Target: a transcriptional regulator from Corynebacterium.

Target sequence: MPFGLRKCYAIPGSLDELRGPFDGMILLPQSIHWAKKGGSTVDLSTPGGRSIAYGAALGEGTLEQVCAIVNRDHLLGDWVAIPKSIRMTALWESRFDELERTLTDQQCAYYASFPNEF

Starting nanobody (VHH), numbered sequentially along the chain: QVQLVESGGGLVQAGGSLRLSCAASGRFYGFFSAGWFRQAPGKEREFVAVVIGSVGYTDYAHSVKGRFTISRDNAKNTVYLQMNSLKPEDTAVYYCAVKASDGDGDDIIYWGQGTQVTVSS

Backbone model:
Amino acid sequence: MPFGLRKCYAIPGSLDELRGPFDGMILLPQSIHWAKKGGSTVDLSTPGGRSIAYGAALGEGTLEQVCAIVNRDHLLGDWVAIPKSIRMTALWESRFDELERTLTDQQCAYYASFPNEF
Amino acid sequence: QVQLVESGGGLVQAGGSLRLSCAASGRFYGFFSAGWFRQAPGKEREFVAVVIGSVGYTDYAHSVKGRFTISRDNAKNTVYLQMNSLKPEDTAVYYCAVKASDGDGDDIIYWGQGTQVTVSS
Repeated sequence: MPFGLRKCYAIPGSLDELRGPFDGMILLPQSIHWAKKGGSTVDLSTPGGRSIAYGAALGEGTLEQVCAIVNRDHLLGDWVAIPKSIRMTALWESRFDELERTLTDQQCAYYASFPNEF
Repeated sequence: QVQLVESGGGLVQAGGSLRLSCAASGRFYGFFSAGWFRQAPGKEREFVAVVIGSVGYTDYAHSVKGRFTISRDNAKNTVYLQMNSLKPEDTAVYYCAVKASDGDGDDIIYWGQGTQVTVSS
């Protein structure tokens, strides 16, 4: 296990807090987009754009960024396809029954057991 | 732990083509995102191309759009960069990077050792 570097994920109290735009172009901040310096403009009307935006926000974003970028209805439809870490997946699926389960009960129990302190 | 092996670099004349490969091995889960970066002598490492998620969304640096194509073979866990119409300005060490989950279930960015591409005029 890496010394002292456990990642923490921002998770809203309710999916209704996810009020991101349904479509349109957005600029992803460099702070949450791993590949491209200066940020990246993505098209939320496309599955590819949403995968990039939601993957970045869910994996690296603050709670404010998550809630401002991710749209609730698109999250539910896209959940399986979004690139996401296993621990982030376990935390969200354990908390929100609305999400299609992609992990086994054993995986969720194991990976959601690590502290996620903000 | 994920390990990356790059191949396909070399010396080529301007206008020529090369295809880089980056084979990822080790344990990771779900779909991974991958990218290519390059660093010329005396310059900072710069973004070249990325492929993200199961849909396979791609993006490119402006300087390579229309000439380079990133692709992915999920069955082989391999990422490719097809480089056409090469210019001397493309001369650099090319690095593969992969974002994938580690044993604790958190995403980590893994880097290859790089492969040299030299484009002569």

All structures and binding effects described here are computed rather than measured.

Round 1. Variant Y57A, I108V -> predicted affinity gain. In the binder's CDR2, Y57 rests against target G48 and I52, and the much smaller A57 still reaches both, so the aromatic ring appears unnecessary against this helix. Binder position 108, in CDR3, has no lasting contact with the target as either isoleucine or valine. The contacts do not explain the gain or assign it to one change. Both substitutions enter the parent sequence, on which the next round builds.

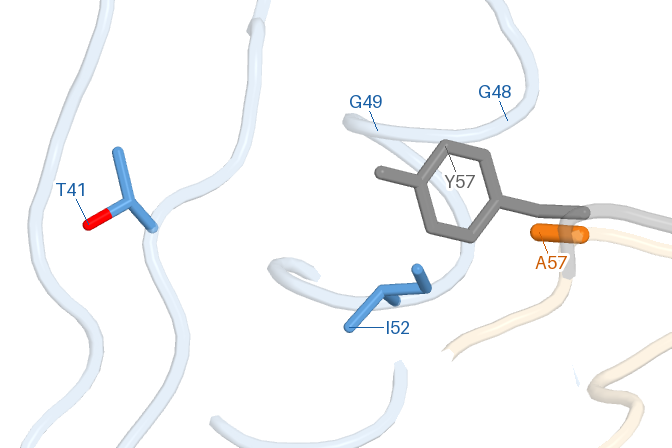
Y57A beside target G48 and I52, with the old side chain in gray, the new one in orange and target residues in blue. These views use one predicted model apiece and draw its polar contacts as dashes; only those that persist from model to model count as bonds in the text.

Round 2. The Y29L, G30R, F32L variant is predicted to be a stronger binder than the parent sequence. All three substitutions lie in CDR1. L29 keeps the tyrosine's contact with target I86. Where G30 made no steady contact, R30 hydrogen-bonds to the target's K84 backbone and T89 and lies against I86. L32 settles on target P83, K84 and S85, which F32 did not steadily engage. Arginine's reach and hydrogen-bond donors, together with leucine's fit against the loop, plausibly outweigh the loss of a hydrogen bond from binder S54 to target A81. All three are carried forward.

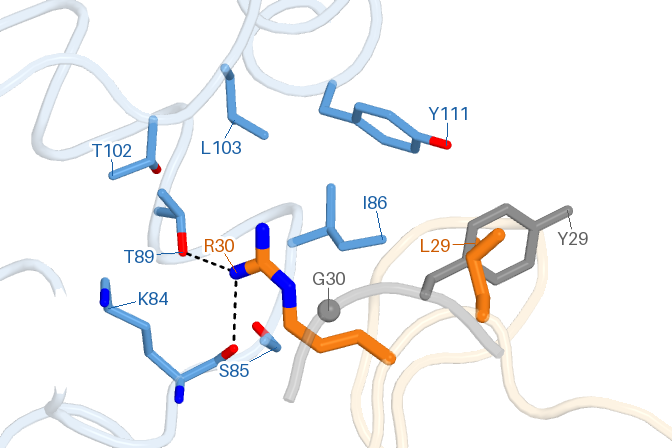
G30R and Y29L, shown with target K84, S85, I86 and T89.

Round 3. The S33T, S54R variant's predicted affinity sinks below that of the parent sequence. In CDR1, S33 both touches and hydrogen-bonds to target W34, whereas T33 keeps only the packing. In CDR2, S54 grazes target A81, and the longer R54 merely skims V80 and A81. The binder also loses its L29 contact with target I86, its R30 bond to T89 and its L32 contact with P83, suggesting that the added bulk unsettles CDR1. Neither substitution is kept.

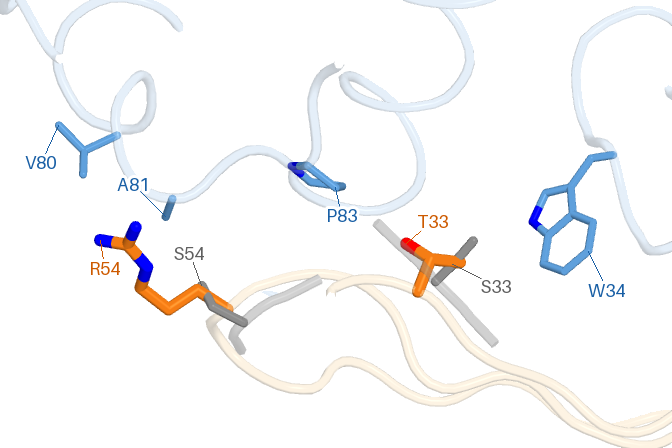
S33T and S54R, shown with target W34, V80, A81 and P83.

Round 4. Annotation for the binder: L32F with I109D makes it bind the target worse in the prediction. Restoring phenylalanine at binder position 32 shrinks a contact spanning target P83, K84 and S85 to P83 alone. In CDR3, D109 still meets target W34, but puts a carboxylate where isoleucine offered a nonpolar surface to the indole ring. Either poorer loop packing or the cost of shielding a charge from water could account for the loss. The parent sequence stands.

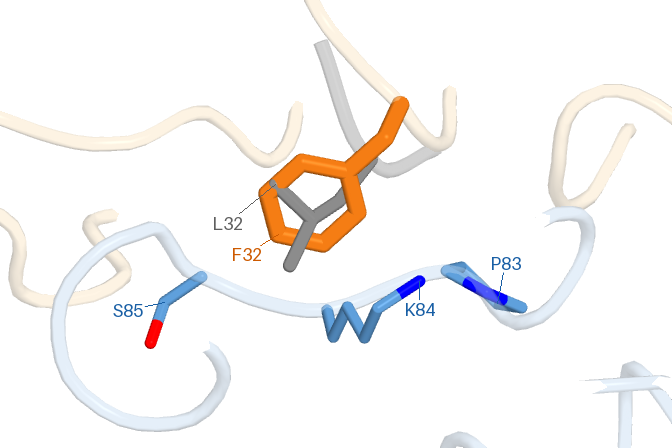
L32F beside target P83, K84 and S85.

Round 5. The L29I, D107N variant is expected to bind the target less tightly than the parent sequence. Binder position 29 touches target I86 with either isomer. The clearer change is in CDR3, where D107 forms a salt bridge with target K7 and the neutral N107 rests on S85 instead. Removing the charge also relieves a close approach to the target's acidic E60, but the K7 pairing may be worth more than that relief. Both substitutions are dropped.

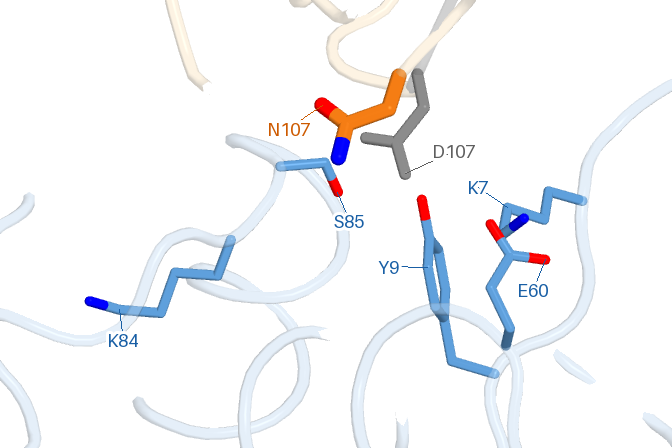
D107N, shown with target K7, E60 and S85.

Round 6. Variant S54R, D107N -> predicted affinity loss. Binder N107 again trades the salt bridge with target K7 for contact with S85, and binder R54 again only brushes target V80 and A81. In CDR1, L29 and R30 both come away from target I86, and R30 loses its bond to the K84 backbone. Each substitution has now appeared in two unfavorable pairs, though neither has been tried alone. The parent sequence is unchanged.

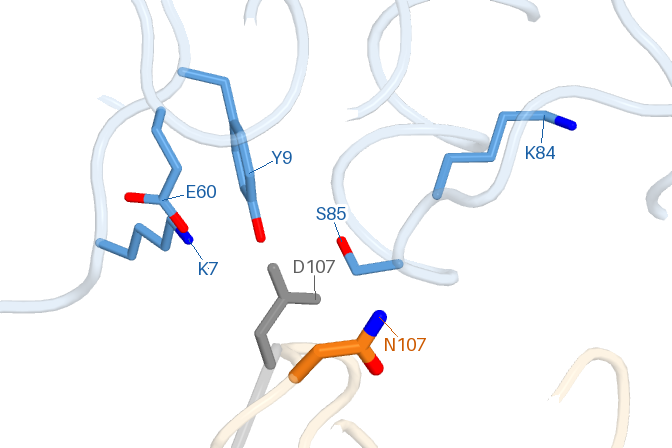
D107N among target K7, Y9, E60, K84 and S85.

Round 7. The G35M, K99V variant is predicted to be a far weaker binder than the parent sequence. In the parent, K99 of CDR3 lies along target W34 and forms a salt bridge with E60, while G35 of CDR1 sits at the edge of W34. The variant cannot be placed reliably on the target, so its contacts are unknown. Valine lacks lysine's reach and charge, and methionine may fill space that the tryptophan needs. Both are discarded.

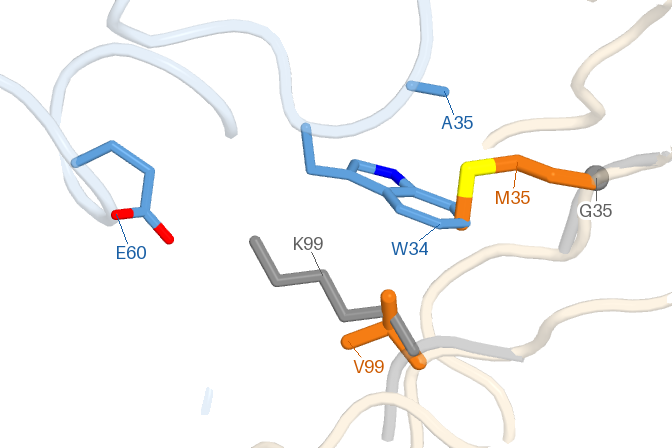
K99V and G35M laid onto the parent's pose, with target W34, A35 and E60.

Round 8. The R30K, D59A variant's computed affinity falls far below that of the parent sequence. Binder K30 retains the arginine's contacts with the target's K84 backbone and I86, but loses the T89 hydrogen bond and brings its positive charge near that of K84. In CDR2, D59 had a salt bridge with target K36 and a hydrogen bond to S40; A59 can form neither. Binder S33 also leaves target W34. Losing polar contacts at two separate sites plausibly explains the size of the drop. Neither substitution is retained.

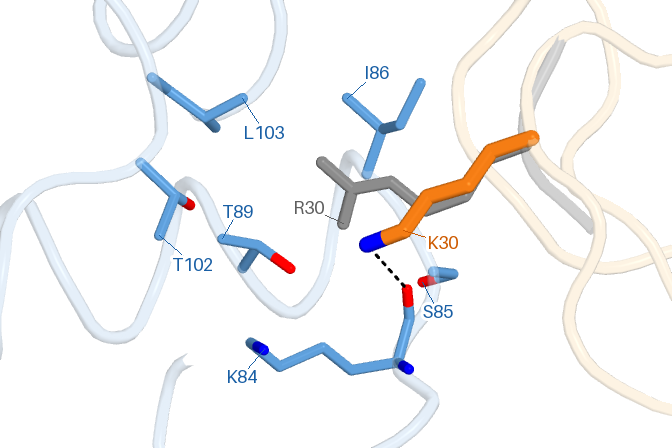
R30K beside target K84, I86 and T89.

Round 9. Annotation for the binder: G53M with V55T is predicted to make it bind the target better. Both sit in CDR2. V55 only skirts target G48, S51 and A81, whereas the similarly sized T55 rests against S51 and hydrogen-bonds to it. Binder S54 also regains its bond to the target's A81 backbone. G53 was marginally in touch with target P83, and M53 finds no steady partner. The threonine hydroxyl is the more visible explanation, although methionine could influence the loop's shape. Both join the parent sequence.

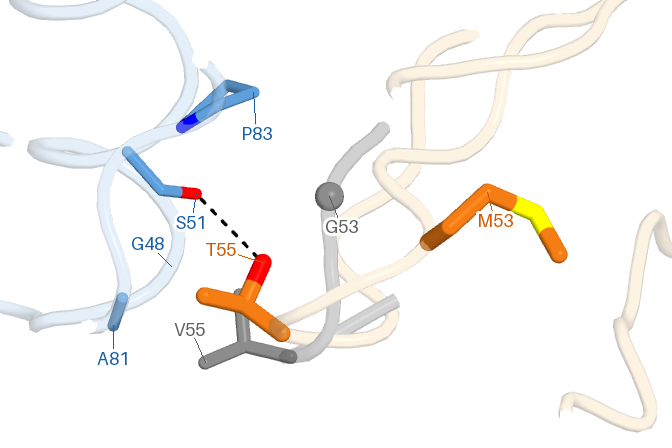
V55T and G53M, shown with target G48, S51, A81 and P83.

Round 10. The K99Y, G103A, G105S variant is expected to bind far less tightly than the parent sequence. All three substitutions fall in CDR3, and no dependable bound structure emerges. In the parent, G105 uses its backbone to hydrogen-bond with target S85, I86 and R87, and G103 lightly touches target Y111. Side chains at these glycines may hinder that close approach, while tyrosine at binder position 99 cannot reproduce the salt bridge with target E60. None is kept.

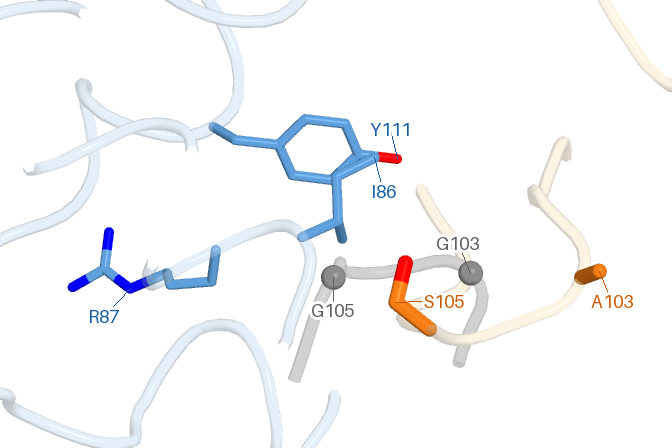
G105S and G103A, shown with target I86, R87 and Y111.

Round 11. Variant T55N, A97I -> large predicted affinity loss. Binder N55 preserves the hydrogen bond to target S51 but gives up threonine's packing there. At the base of CDR3, I97 contacts target W34 as alanine did, while binder S33 loses its bond to W34 and binder V50 loses contact with target A35. The branched isoleucine may crowd the tryptophan, though these modest contact changes do not fully explain so large a drop. The parent sequence stays.

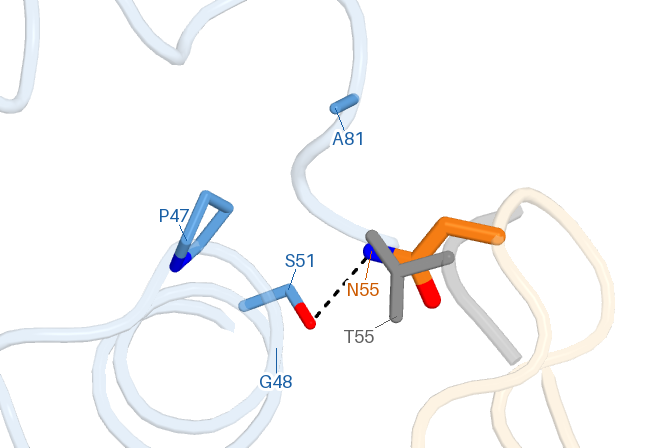
T55N beside target P47, G48, S51 and A81.

Round 12. The I52Y, K99M variant is modelled as a much weaker binder than the parent sequence. The binder's I52, in CDR2, normally fits against the target's own I52 and P83, where a tyrosine may be too large. Methionine resembles the aliphatic stem of binder K99 but has no charge to pair with target E60. The variant's placement is too uncertain to check either idea, as with both earlier variants that replaced K99. Both substitutions are set aside.

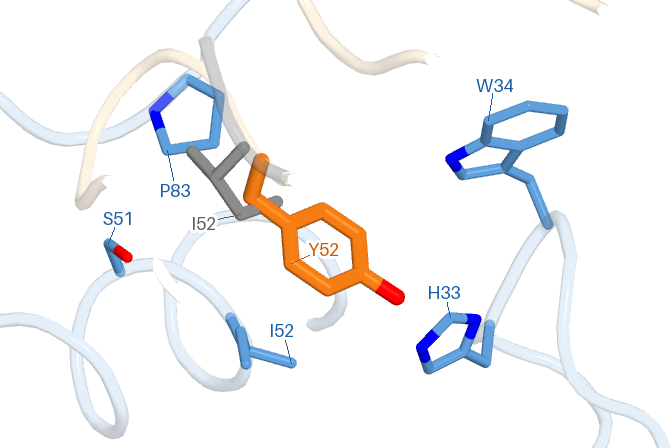
I52Y laid onto the parent's pose, with target W34, I52 and P83.

Round 13. The V50T, S54T, S101Y variant's predicted affinity stays about level with that of the parent sequence. In CDR2, T50 loosens valine's contact with target W34 and A35, while T54 keeps serine's bond to the A81 backbone. In CDR3, Y101 exchanges a hydrogen bond to the target's I86 backbone for packing against S85 and I86. Binder G103 gains a bond to target Y111, but binder L29 leaves I86. Gains and losses appear to cancel, and the parent sequence is retained.

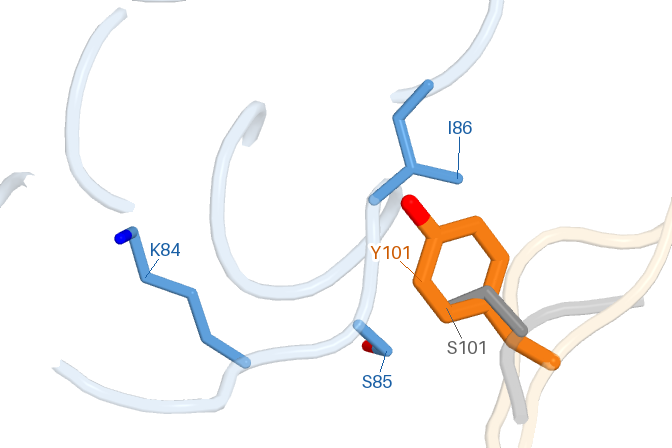
S101Y beside target K84, S85 and I86.

Round 14. Annotation for the binder: V50S with I109L improves its predicted binding. S50 keeps valine's contact with target W34 but not A35, and L109 lies against W34 as isoleucine did. Around them, binder F47 in the framework gains contact with W34, binder D59 adds a hydrogen bond to target H33, and binder S101 meets target S85. The bond from binder S33 to W34 disappears, so it seems dispensable. A smaller side chain at 50 and different branching at 109 may let the tryptophan's loop seat better. Both are carried forward.

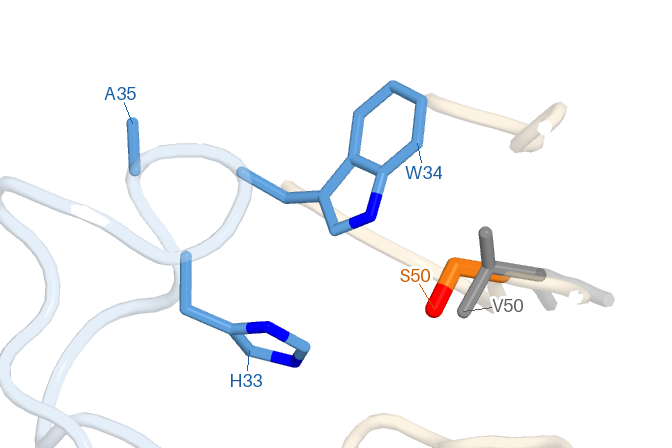
V50S beside target H33, W34 and A35.

Round 15. The D104L, G105L variant is expected to bind the target less tightly than the parent sequence. In CDR3, L104 gives up a backbone hydrogen bond to target R6 and reaches an aromatic patch of target Y110, Y111 and F114. L105, however, has no lasting contact, whereas glycine bonded to target S85, I86 and R87. The salt bridge from binder D106 to target R6 also goes. The new hydrophobic contact apparently cannot repay the lost polar network, and neither substitution is kept.

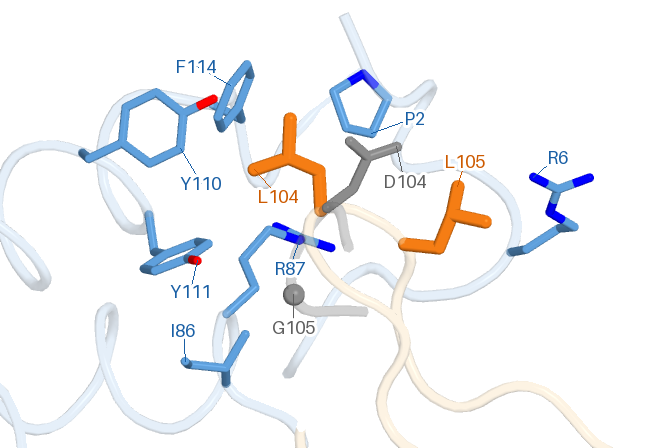
D104L and G105L, shown with target R6, I86, R87, Y110, Y111 and F114.

Round 16. Variant D59S, D104L, D107Y -> large predicted affinity loss. In the parent, binder D59 pairs with target K36 and bonds to H33 and S40, binder D104 bonds through its backbone to target R6, and binder D107 pairs with target K7 and bonds to Y9. The variant yields no trustworthy complex. Removing three acidic residues plausibly undermines the charge match with the target's basic loops. The parent sequence stands.

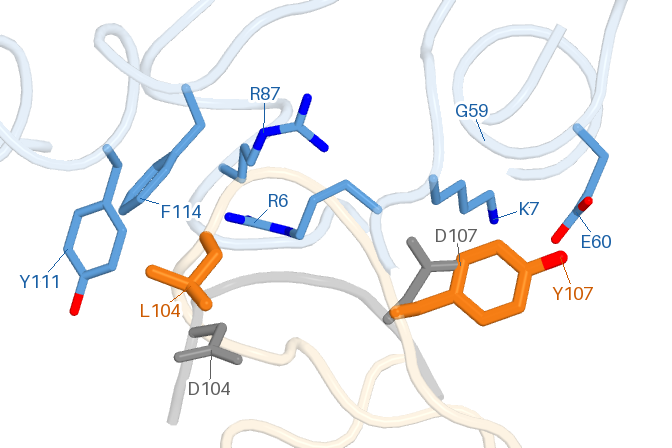
D107Y and D104L laid onto the parent's pose, with target R6, K7, E60 and R87.

Round 17. The L29Q, G35L variant is predicted to be a far weaker binder than the parent sequence. Glutamine puts a polar amide where binder L29 covered target I86, and leucine adds bulk where binder G35 just reached target W34. The new contacts cannot be read because the binding mode is unresolved. The resemblance to the variant containing G35M suggests little room at position 35, although both came with another substitution. Neither change is adopted.

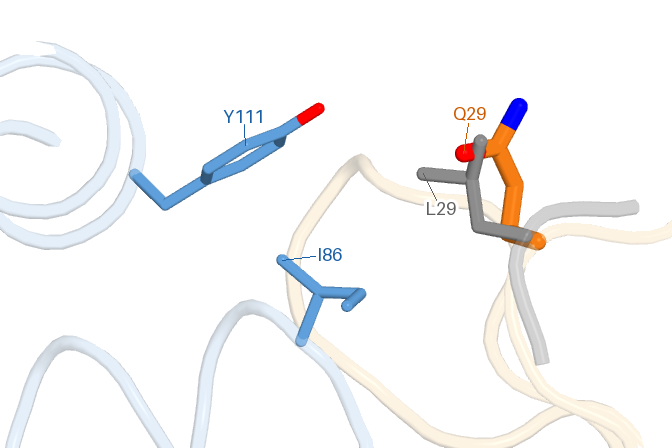
L29Q laid onto the parent's pose, with target I86 and Y111.

Round 18. The I52W, T58I variant's predicted affinity sinks far below that of the parent sequence. In CDR2, W52 keeps isoleucine's contacts with target I52 and P83 and adds G55, while position 58 only grazes target I52 before and after. Binder S54 loses its bond to the target's A81 backbone, and binder S101 leaves target S85. The large ring may displace its neighbors, consistent with the variant containing I52Y, but the contacts alone do not explain the size of the loss. Both are dropped.

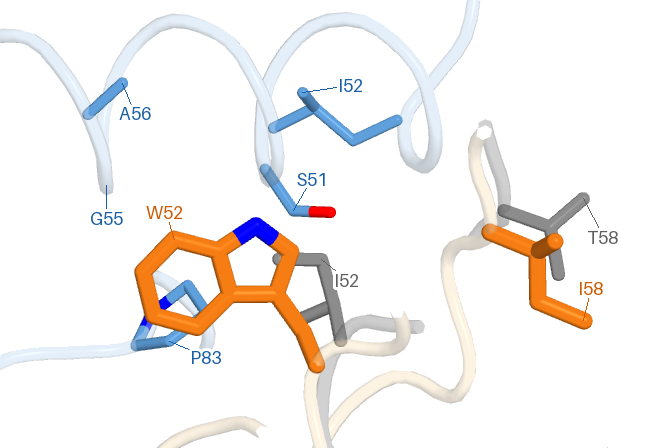
I52W and T58I, shown with target I52, G55 and P83.

The best design is the parent sequence established in round 14, carrying Y29L, G30R, F32L, V50S, G53M, V55T, Y57A, I108V and I109L. It is predicted to bind far better than the starting nanobody, and its interface is modelled with confidence.

Final sequence: QVQLVESGGGLVQAGGSLRLSCAASGRFLRFLSAGWFRQAPGKEREFVASVIMSTGATDYAHSVKGRFTISRDNAKNTVYLQMNSLKPEDTAVYYCAVKASDGDGDDVLYWGQGTQVTVSS

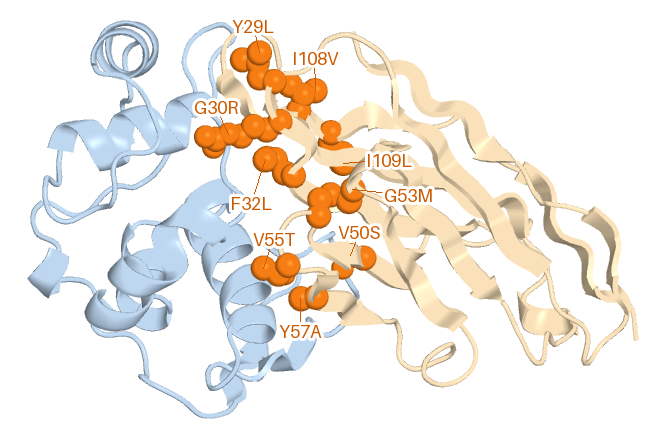
The whole final complex, with the target in pale blue, the binder in pale orange and side chains that differ from the start as orange spheres.

The predictions favor a binder that surrounds target W34 without crowding it, here using F37, F47, S50, K99 and L109, with small residues at 35 and 97. Along the target's K84 to T89 stretch, they favor leucines at binder positions 29 and 32, a hydrogen-bonding arginine at 30, and a glycine at 105 whose backbone can approach closely. Against the target helix bearing G48, S51 and I52, compact binder residues fare best: isoleucine at 52, threonine at 55 and alanine at 57. Binder aspartates complete the interface, with D59 facing target K36, D106 facing R6 and R87, and D107 facing K7.

Because substitutions always came in groups, each positional preference remains an inference. With that limit, the predictions argue against bulk at binder positions 35, 97 and 105, aromatic rings at 32 and 52, arginine at 54, an acid at 109, replacing K99, and removing the negative charges at 59 and 107.